# Changing a minibinder against a YdhG-like domain-containing protein

Target, a bacterial YdhG-like domain-containing protein: MDISEQVEAYLVGLPEPKQADLRQVHARMLSDFPDSRLWFTDGTNEEGKVVANPNIGYGVFALTYADGSSREFYRVGMSANSSGISVYVLGLDDKTYLSRTYGAEIGKASVTGYCIKFTRLSAIDADVLHAAMSHGMTIDHTA

Starting binder: DDEEEEELKALIRRLEKRMREESGGEEDPQFKALISLLLEMAKSDDDDRGLAMQIVDAFLPPR

Co-folded model of the target and the binder:
């Protein structure tokens, strides 16, 4: 299965209203970042052991090693879990940025240095969530 | 739990050591941010620790 099919299979398996909430956030990311890399991780390690929740990923964070090899991961992730929905903004160097910038306006969510967690999309400002995810897609540590 | 947290921290230290070796001892802001993030996730809940493990696996040199 290609990545888009893996994402659809994941979303279809989620209970409502969580499925609808993730679909809304996902669709907006695809609309605004149509050329960025889409990822799906099933949560298994190289030994095949389940170690994490499945995640939908967006964008590329890459490190290049001295021998010229490079390794990559996504910049922004989204996952359903037992308590709700977690959105991960990876690569921030300021642990207070998400809370300072979005925390007062986002609504009923927990905001840490790297994660926005919420139970229902209807209880938060979806535009503020999207702004936070969009910031994660555009971080440039070299500038 | 404590055992999983300590195992993850050991892997993060291995990654940090490798990245320092790759930079010749200079601190790259990008990987410094990554290490700091991973350490915060290691102290958090099981969901965050699981993701941190995935990130470590993505960046740790071949096993």
């Amino acid at each position: 299965m290609d990545i888009s099919e893996q994402v659809e299979a994941y979303l279809v398996g989620l209970p409502e209203p969580k499925q609808a909430d993730l679909r809304q956030v996902h669709a907006r990311m695809l609309s605004d970042f149509p050329d960025s890399r889409l990822w799906f991780t099933d949560g298994t390690n190289e030994e095949g052991k389940v170690v994490a929740n499945p995640n939908i990923g967006y964008g590329v964070f890459a490190l290049t090693y001295a021998d010229g090899s490079s390794r990559e991961f996504y910049r922004v992730g989204m996952s359903a879990n037992s308590s709700g929905i977690s959105v991960y903004v990876l690569g921030l160097d300021d642990k207070t940025y998400l809370s300072r910038t979005y925390g007062a306006e986002i609504g009923k969510a927990s905001v840490t240095g790297y994660c926005i967690k919420f139970t229902r999309l209807s209880a938060i400002d979806a535009d503020v969530l999207h702004a936070a995810m969009s910031h994660g897609m555009t971080i440039d540590h070299t500038a | 739990d404590d055992e999983e947290e300590e195992e993850l921290k050991a892997l993060i230290r291995r990654l940090e050591k490798r990245m320092r070796e790759e930079s010749g001892g200079e601190e790259d802001p990008q990987f410094k941010a990554l290490i700091s993030l991973l350490l915060e996730m290691a102290k958090s809940d099981d969901d965050d620790r699981g993701l941190a493990m995935q990130i470590v696996d993505a960046f740790l040199p071949p096993r």

All structures and binding effects here are model predictions, and experiments might show something different.

## A33I + D57S + A58V

In the starting binder, A33 on helix 2 touched target D93. On helix 3, D57 grazed target N45 and R71, and A58 rested against target F73.

The design was predicted to bind better and became the running best, carrying all three changes forward. I33 reached target G91 and H141 as well as D93, S57 hydrogen-bonded to the target E46 backbone, and V58 added a backbone hydrogen bond to target R71. Fuller packing and new hydrogen bonds may both have contributed.

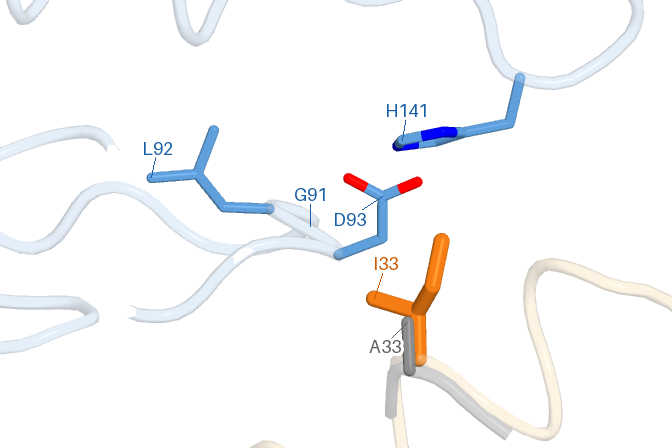
A33I near target G91, L92, D93 and H141, with the old side chain gray, the new one orange and target residues blue. Throughout, dashed lines are the polar contacts of just the one model drawn; only those that persist from model to model count as bonds in the text.

## S23W + G50F + Q54Y

S23 on helix 1 had no steady partner. On helix 3, G50 skimmed target V51 and A52, while Q54 touched target G43 and hydrogen-bonded to the T44 backbone.

Predicted binding was weaker than for the running best. Each ring found target surface: W23 at Y65, F50 at V51 and A52, and Y54 at T41 and F73. That apparently did not offset losing the glutamine's hydrogen bond and binder L51's contact with target F73.

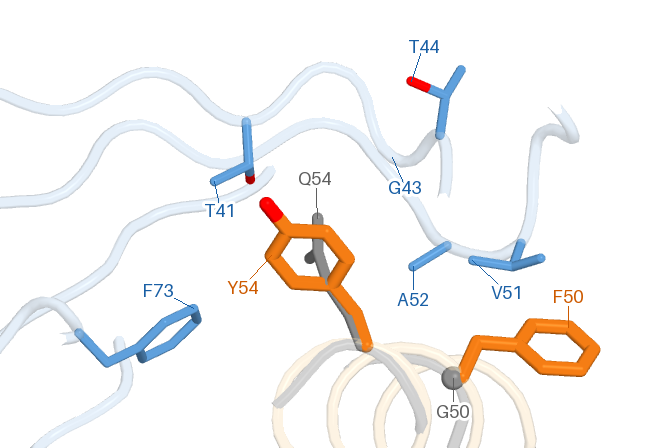
Q54Y and G50F with target T41, G43, T44, V51, A52 and F73.

## L34D + V58T + F59M

L34 lay against target F61, and V58 against target F73. F59, ending helix 3, nestled among target F61, L63, R71, E72 and F73, its backbone hydrogen-bonded to Y65.

The design underperformed in silico. T58 kept valine's contacts, but M59 lost target F73 and D34 left target F61. A carboxylate probably suited that aromatic surface poorly.

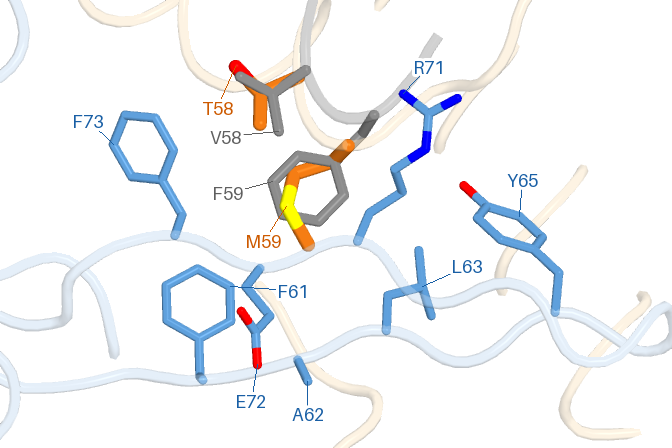
F59M and V58T with target F61, L63, Y65, R71 and F73.

## D28Q + S57A + F59D

D28, in a loop, had no stable contact. S57 touched target N45 and bonded to the E46 backbone, and F59 filled the site between target F61, L63 and F73.

Predicted affinity fell sharply. D59 formed a salt bridge with target R71 but gave up the hydrophobic contacts, which was probably a poor trade. A57 lost its hydrogen bond, and Q28 only brushed target T64.

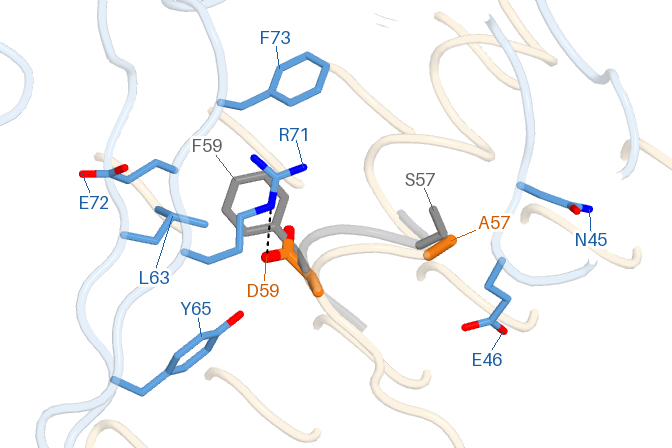
F59D and S57A with target N45, E46, L63, R71 and F73.

## M53Q + Q54M + F59I

On helix 3, M53 touched target V51, Q54 bonded to the target T44 backbone, and F59 contacted target F61 and its neighbors.

This combination was predicted to bind worse. Q53 still met target V51, but M54 shifted to target T41 without a hydrogen bond, and I59 lost target F61 and E72. A branched aliphatic chain seemed unable to cover what the ring had.

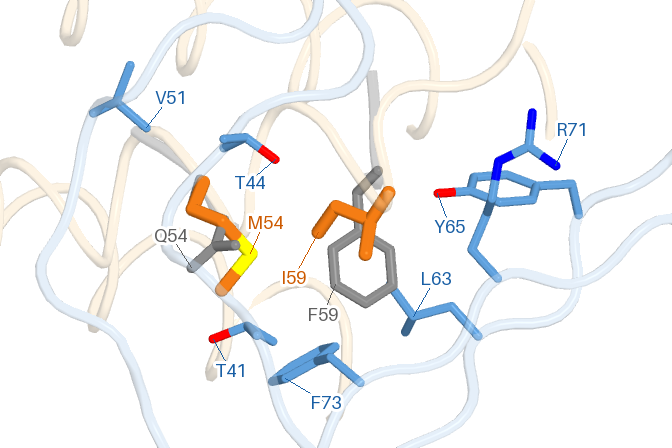
F59I and Q54M with target T41, T44, L63, R71 and F73.

## I33V + D45E + F59N

I33 touched target G91, D93 and H141. D45, in the loop before helix 3, paired with target K117, and F59 sat in its largely hydrophobic site.

The changes were predicted to destabilize the complex greatly. N59 retained only target F73, V33 exchanged target H141 for L92, and E45 lost the salt bridge, although binder D46 took it up. A small polar residue at 59 was a likely liability.

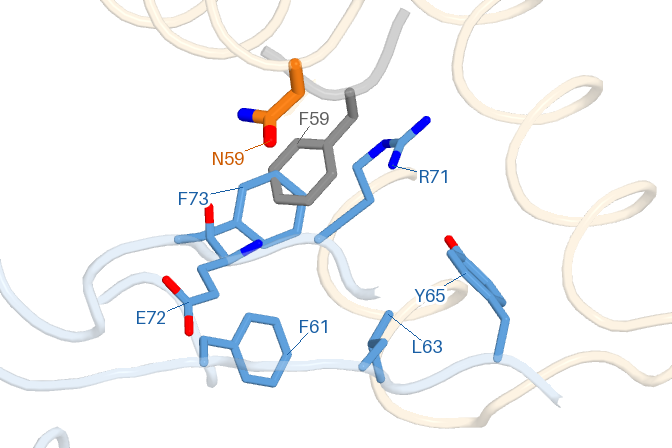
F59N with target F61, L63, Y65, R71 and F73.

## M19F + Q30D + P62R

M19 on helix 1 lay against target L63 and Y65, Q30 on helix 2 touched target F61, and P62 in the tail grazed target E46 and E47.

Predicted binding was about the same, and the running best stayed. F19 kept only target Y65, D30 added target H141, and R62 formed no salt bridge. Small gains and losses may have cancelled.

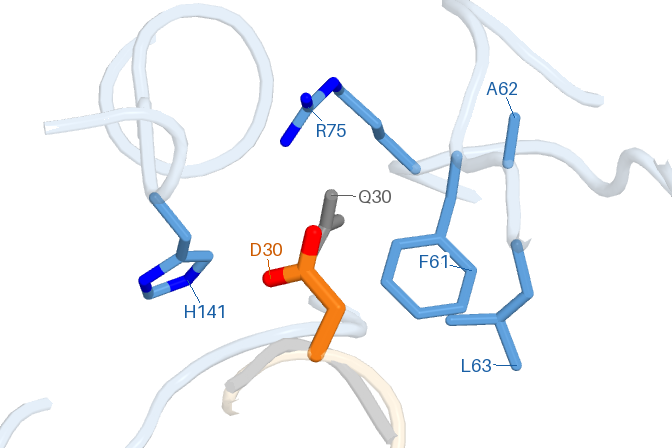
Q30D with target F61, A62, L63, R75 and H141.

## E40Q + M41R + F59I

E40 and M41, late in helix 2, both leaned on target Y114, while F59 lay among target F61, L63 and F73.

The design was predicted to bind far worse. It could not be placed on the target reliably, so contacts offered no explanation. Removing an acid and adding arginine near target K95 and K117 might have been electrostatically unfavorable.

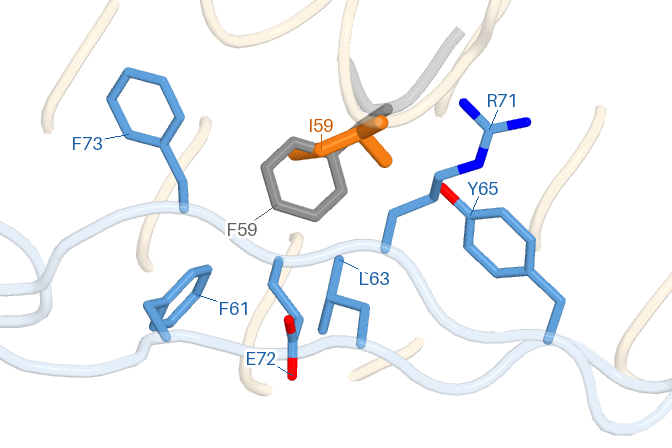
F59I, laid onto the earlier design's pose, with target F61, L63, R71 and F73.

## M41Q + D45S + I55V

M41 touched target Y114, D45 formed a salt bridge with target K117, and I55 on helix 3 met target F73.

Predicted binding was much weaker. V55 kept its contact, Q41 turned to hydrogen-bond with target T112, and S45 held target K117 by only a hydrogen bond. Binder S44 and D48 both lost their hydrogen bonds to target Y114, suggesting that the network around this tyrosine had loosened.

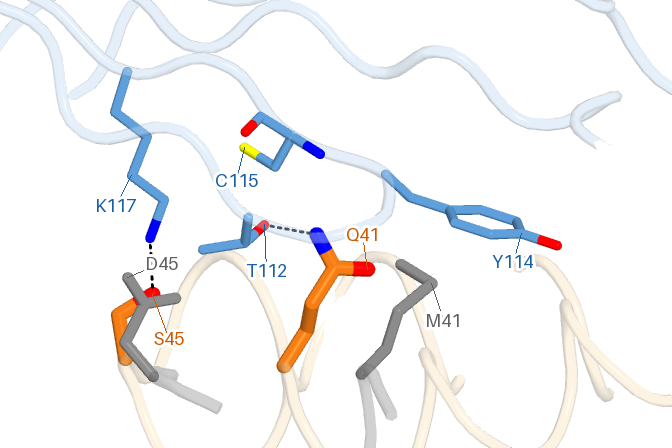
M41Q and D45S with target T112, Y114, C115 and K117.

## M19W + S23N + E40D

M19 contacted target L63 and Y65, S23 had no lasting partner, and E40 rested against target Y114.

The design outperformed the running best in silico and replaced it, with all three changes kept. W19 preserved methionine's contacts with a broader surface. N23 reached target Y65 and A66, hydrogen-bonding to the A66 backbone. D40 kept target Y114 and formed a salt bridge with K95, which also gained a hydrogen bond from binder S36. Either patch, or both, could have supplied the gain.

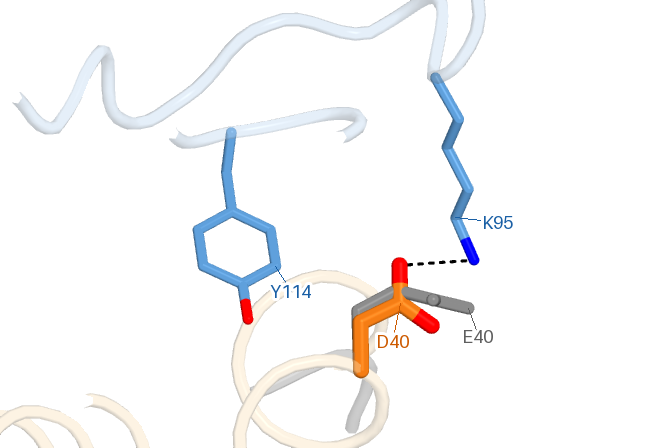
E40D with target K95 and Y114.

## P29L + Q30H + F59H

Early in helix 2, P29 had no steady contact and Q30 only skimmed the target around F61 and H141. F59 still spanned target F61, L63 and F73.

Predicted affinity fell. L29 and H30 both reached target H141, and H59 hydrogen-bonded to target Y65 but lost F61, E72 and F73. The smaller, more polar ring probably filled the site less well.

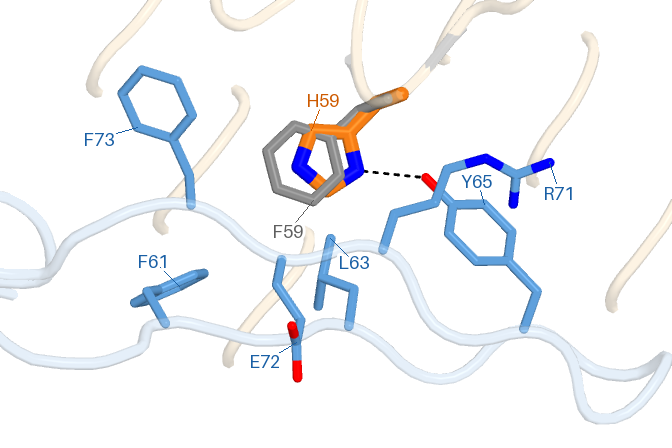
F59H with target F61, L63, Y65, R71 and F73.

## D47E + Q54D + F59L

D47, starting helix 3, hydrogen-bonded to target N53 and touched N81. Q54 bonded to the target T44 backbone, and F59 occupied the site beside target F73.

The design underperformed badly in silico. E47 and D54 both lost their hydrogen bonds, and L59 kept only target R71 and the backbone bond to Y65. Side-chain length and shape evidently mattered even where the chemistry was similar.

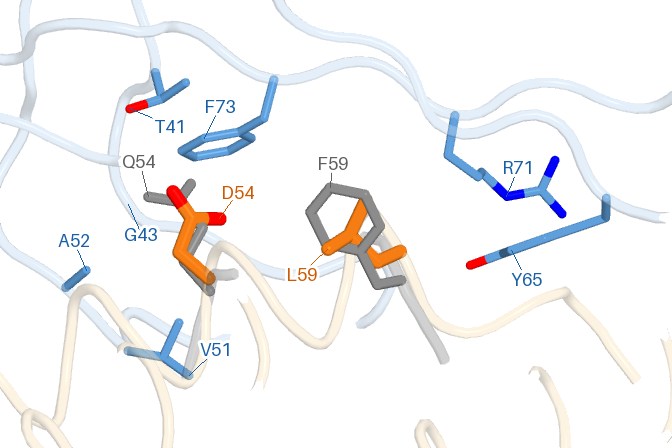
F59L and Q54D with target G43, V51, Y65, R71 and F73.

## S44A + I55V + F59M

S44, in the loop after helix 2, hydrogen-bonded to target Y114, while I55 and F59 shared target F73.

These changes were predicted to destabilize the complex. V55 stayed on target F73, but A44 had no hydroxyl to offer, and M59 lost target L63 and F73. Either loss could have contributed.

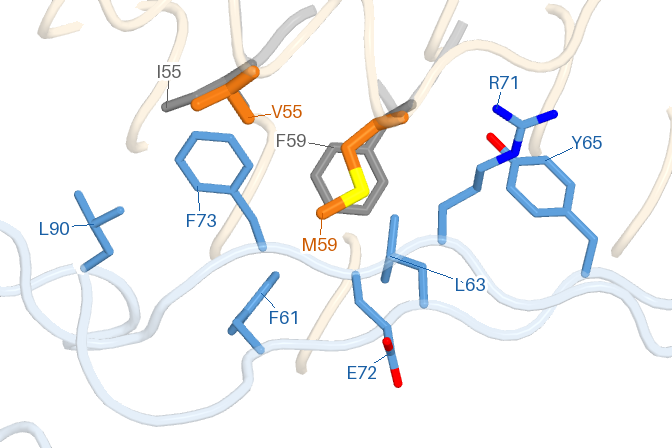
F59M and I55V with target F61, L63, R71, F73 and L90.

## I33G + M41W + I55V

I33 touched target G91 and D93, M41 target Y114, and I55 target F73.

Predicted binding weakened. V55 held its contact and W41 added target Y88, but G33 lost its packing. Binder S44 lost its bond to target Y114, and binder S36 switched from target K95 to Y114. Tryptophan may have crowded this patch, and glycine may have made helix 2 less stable.

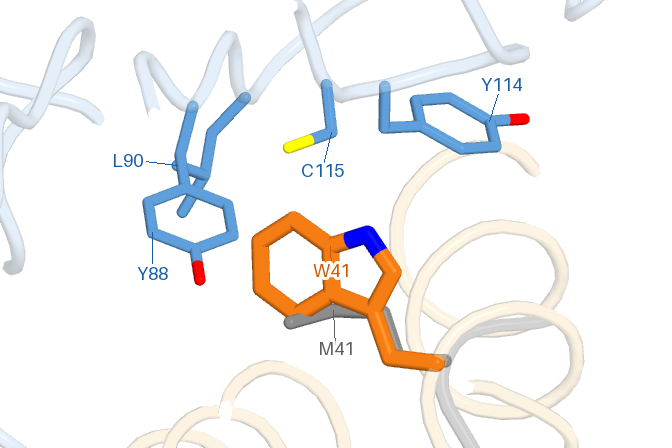
M41W with target Y88, L90, Y114 and C115.

## M41I + Q54N + F59M

M41 lay against target Y114, Q54 met target G43 and T44, and F59 reached across target F61, L63 and F73.

The design was predicted to bind worse. I41 kept target Y114, and N54 kept the T44 hydrogen bond but not G43. M59 again missed target F73. Binder S36 and D40 also lost their bonds to target K95, so the cost may have been spread widely.

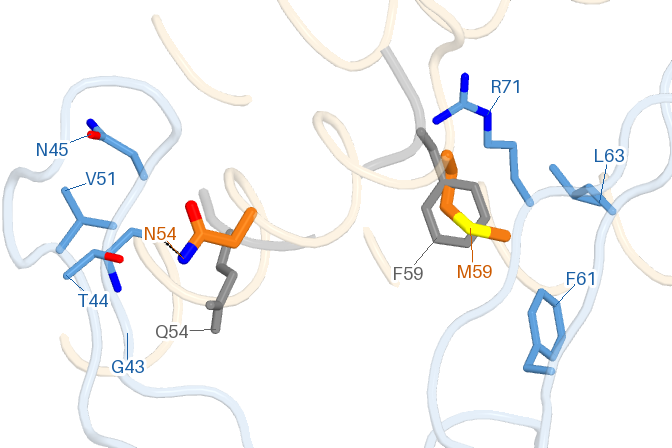
F59M and Q54N with target G43, T44, F61, L63 and R71.

## N23S + F31M + I55T

N23 touched target Y65 and bonded to the A66 backbone. F31 on helix 2 met target L63, and I55 met target F73.

Predicted affinity dropped. M31 and T55 kept their partners, whereas S23 lost its hold on the target. That suggested asparagine's reach was useful, though a polar threonine against target F73 may also have hurt.

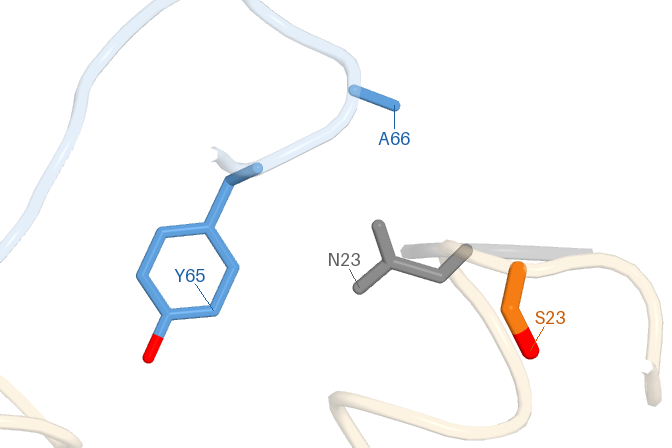
N23S with target Y65 and A66.

## W19R + E22L + F31Y

W19 covered target L63 and Y65, E22 on the same helix grazed target A66, and F31 touched target L63.

The design underperformed the running best in silico. Y31 kept its contact and L22 gained target Y65, but R19 found no steady partner, and binder N23 lost its A66 hydrogen bond. A hydrophobic residue at 19 probably helped seat helix 1.

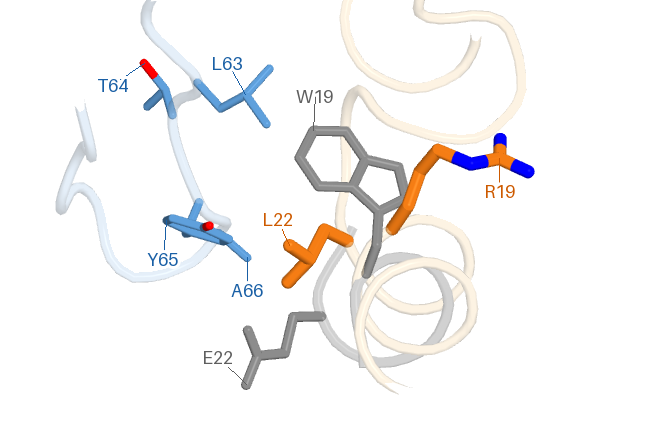
W19R and E22L with target L63, T64, Y65 and A66.

## D48G + M53L + S57H

D48 on helix 3 hydrogen-bonded to target Y88 and Y114 and formed a salt bridge with K117. M53 touched target V51, and S57 now only brushed target N45 and E46.

Predicted binding was far weaker. L53 kept its partner and H57 hydrogen-bonded to target E46, but G48 lost the aspartate's entire polar network, the likeliest cause.

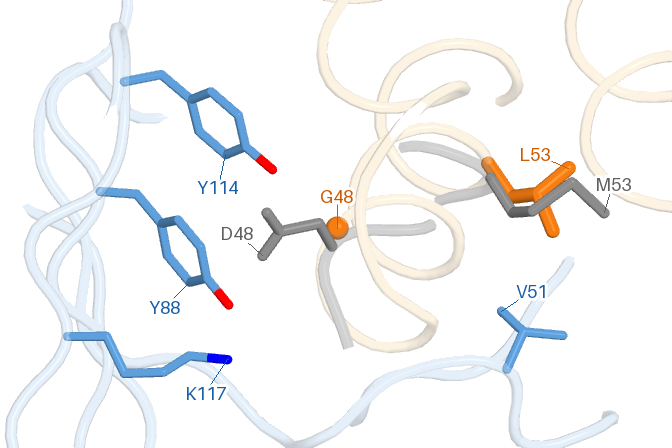
D48G and M53L with target V51, Y88, Y114 and K117.

## L37T + M41A + F59Y

L37 on helix 2 bridged target L90 and Y114, M41 also touched Y114, and F59 sat among target F61, L63 and F73.

The design was predicted to bind worse. T37 and A41 still met target Y114, but the L90 contact disappeared. Y59 hydrogen-bonded to the target F61 backbone while losing the Y65 bond and its packing with F61 and E72. The extra hydroxyl may have repositioned the ring.

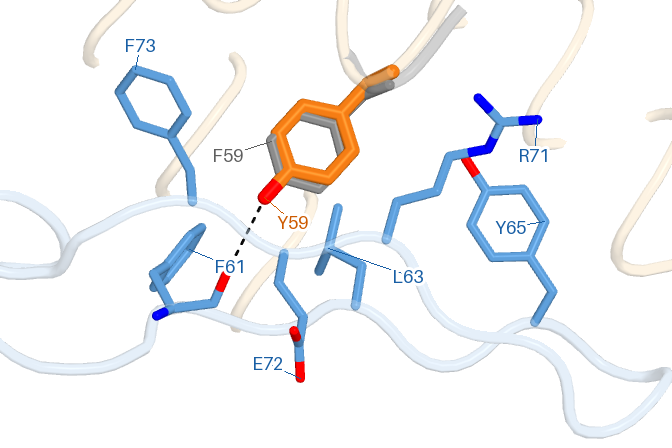
F59Y with target F61, L63, Y65, R71 and F73.

## What this target wants from a binder

The best design combined A33I + D57S + A58V with M19W + S23N + E40D. It was predicted to bind far better than the start, with a confidently modelled interface.

Final binder: DDEEEEELKALIRRLEKRWREENGGEEDPQFKILISLLLDMAKSDDDDRGLAMQIVSVFLPPR

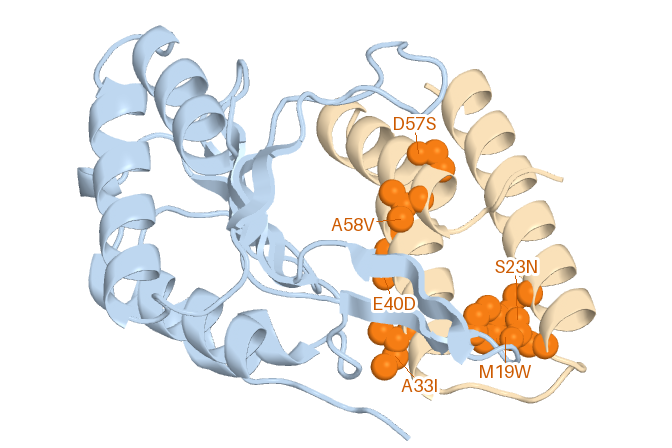
The final complex, with the target pale blue, the binder pale orange and side chains that differ from the start as orange spheres.

Because changes always came in groups, preferences at single positions remain inferences. The predictions favor phenylalanine at binder position 59, among target F61, L63, R71 and F73. Every design replacing it did worse, whether with an aliphatic, polar, charged or other aromatic residue. Around it they favor hydrophobic side chains: L34 on target F61, L51, I55 and V58 on target F73, and W19 on target L63 and Y65.

Around target Y88, K95, Y114 and K117, the predictions favor binder aspartates at 40, 45 and 48, the S44 hydroxyl, and hydrophobic packing from L37 and M41. At the edges, they favor I33 against target G91 and D93, with the amides of N23 and Q54 reaching the target backbone at A66 and T44.

They disfavor charged residues in place of the hydrophobic contacts at 19, 34 and 59, smaller side chains at 33 and 55, replacing M41, and new bulk that costs an existing hydrogen bond.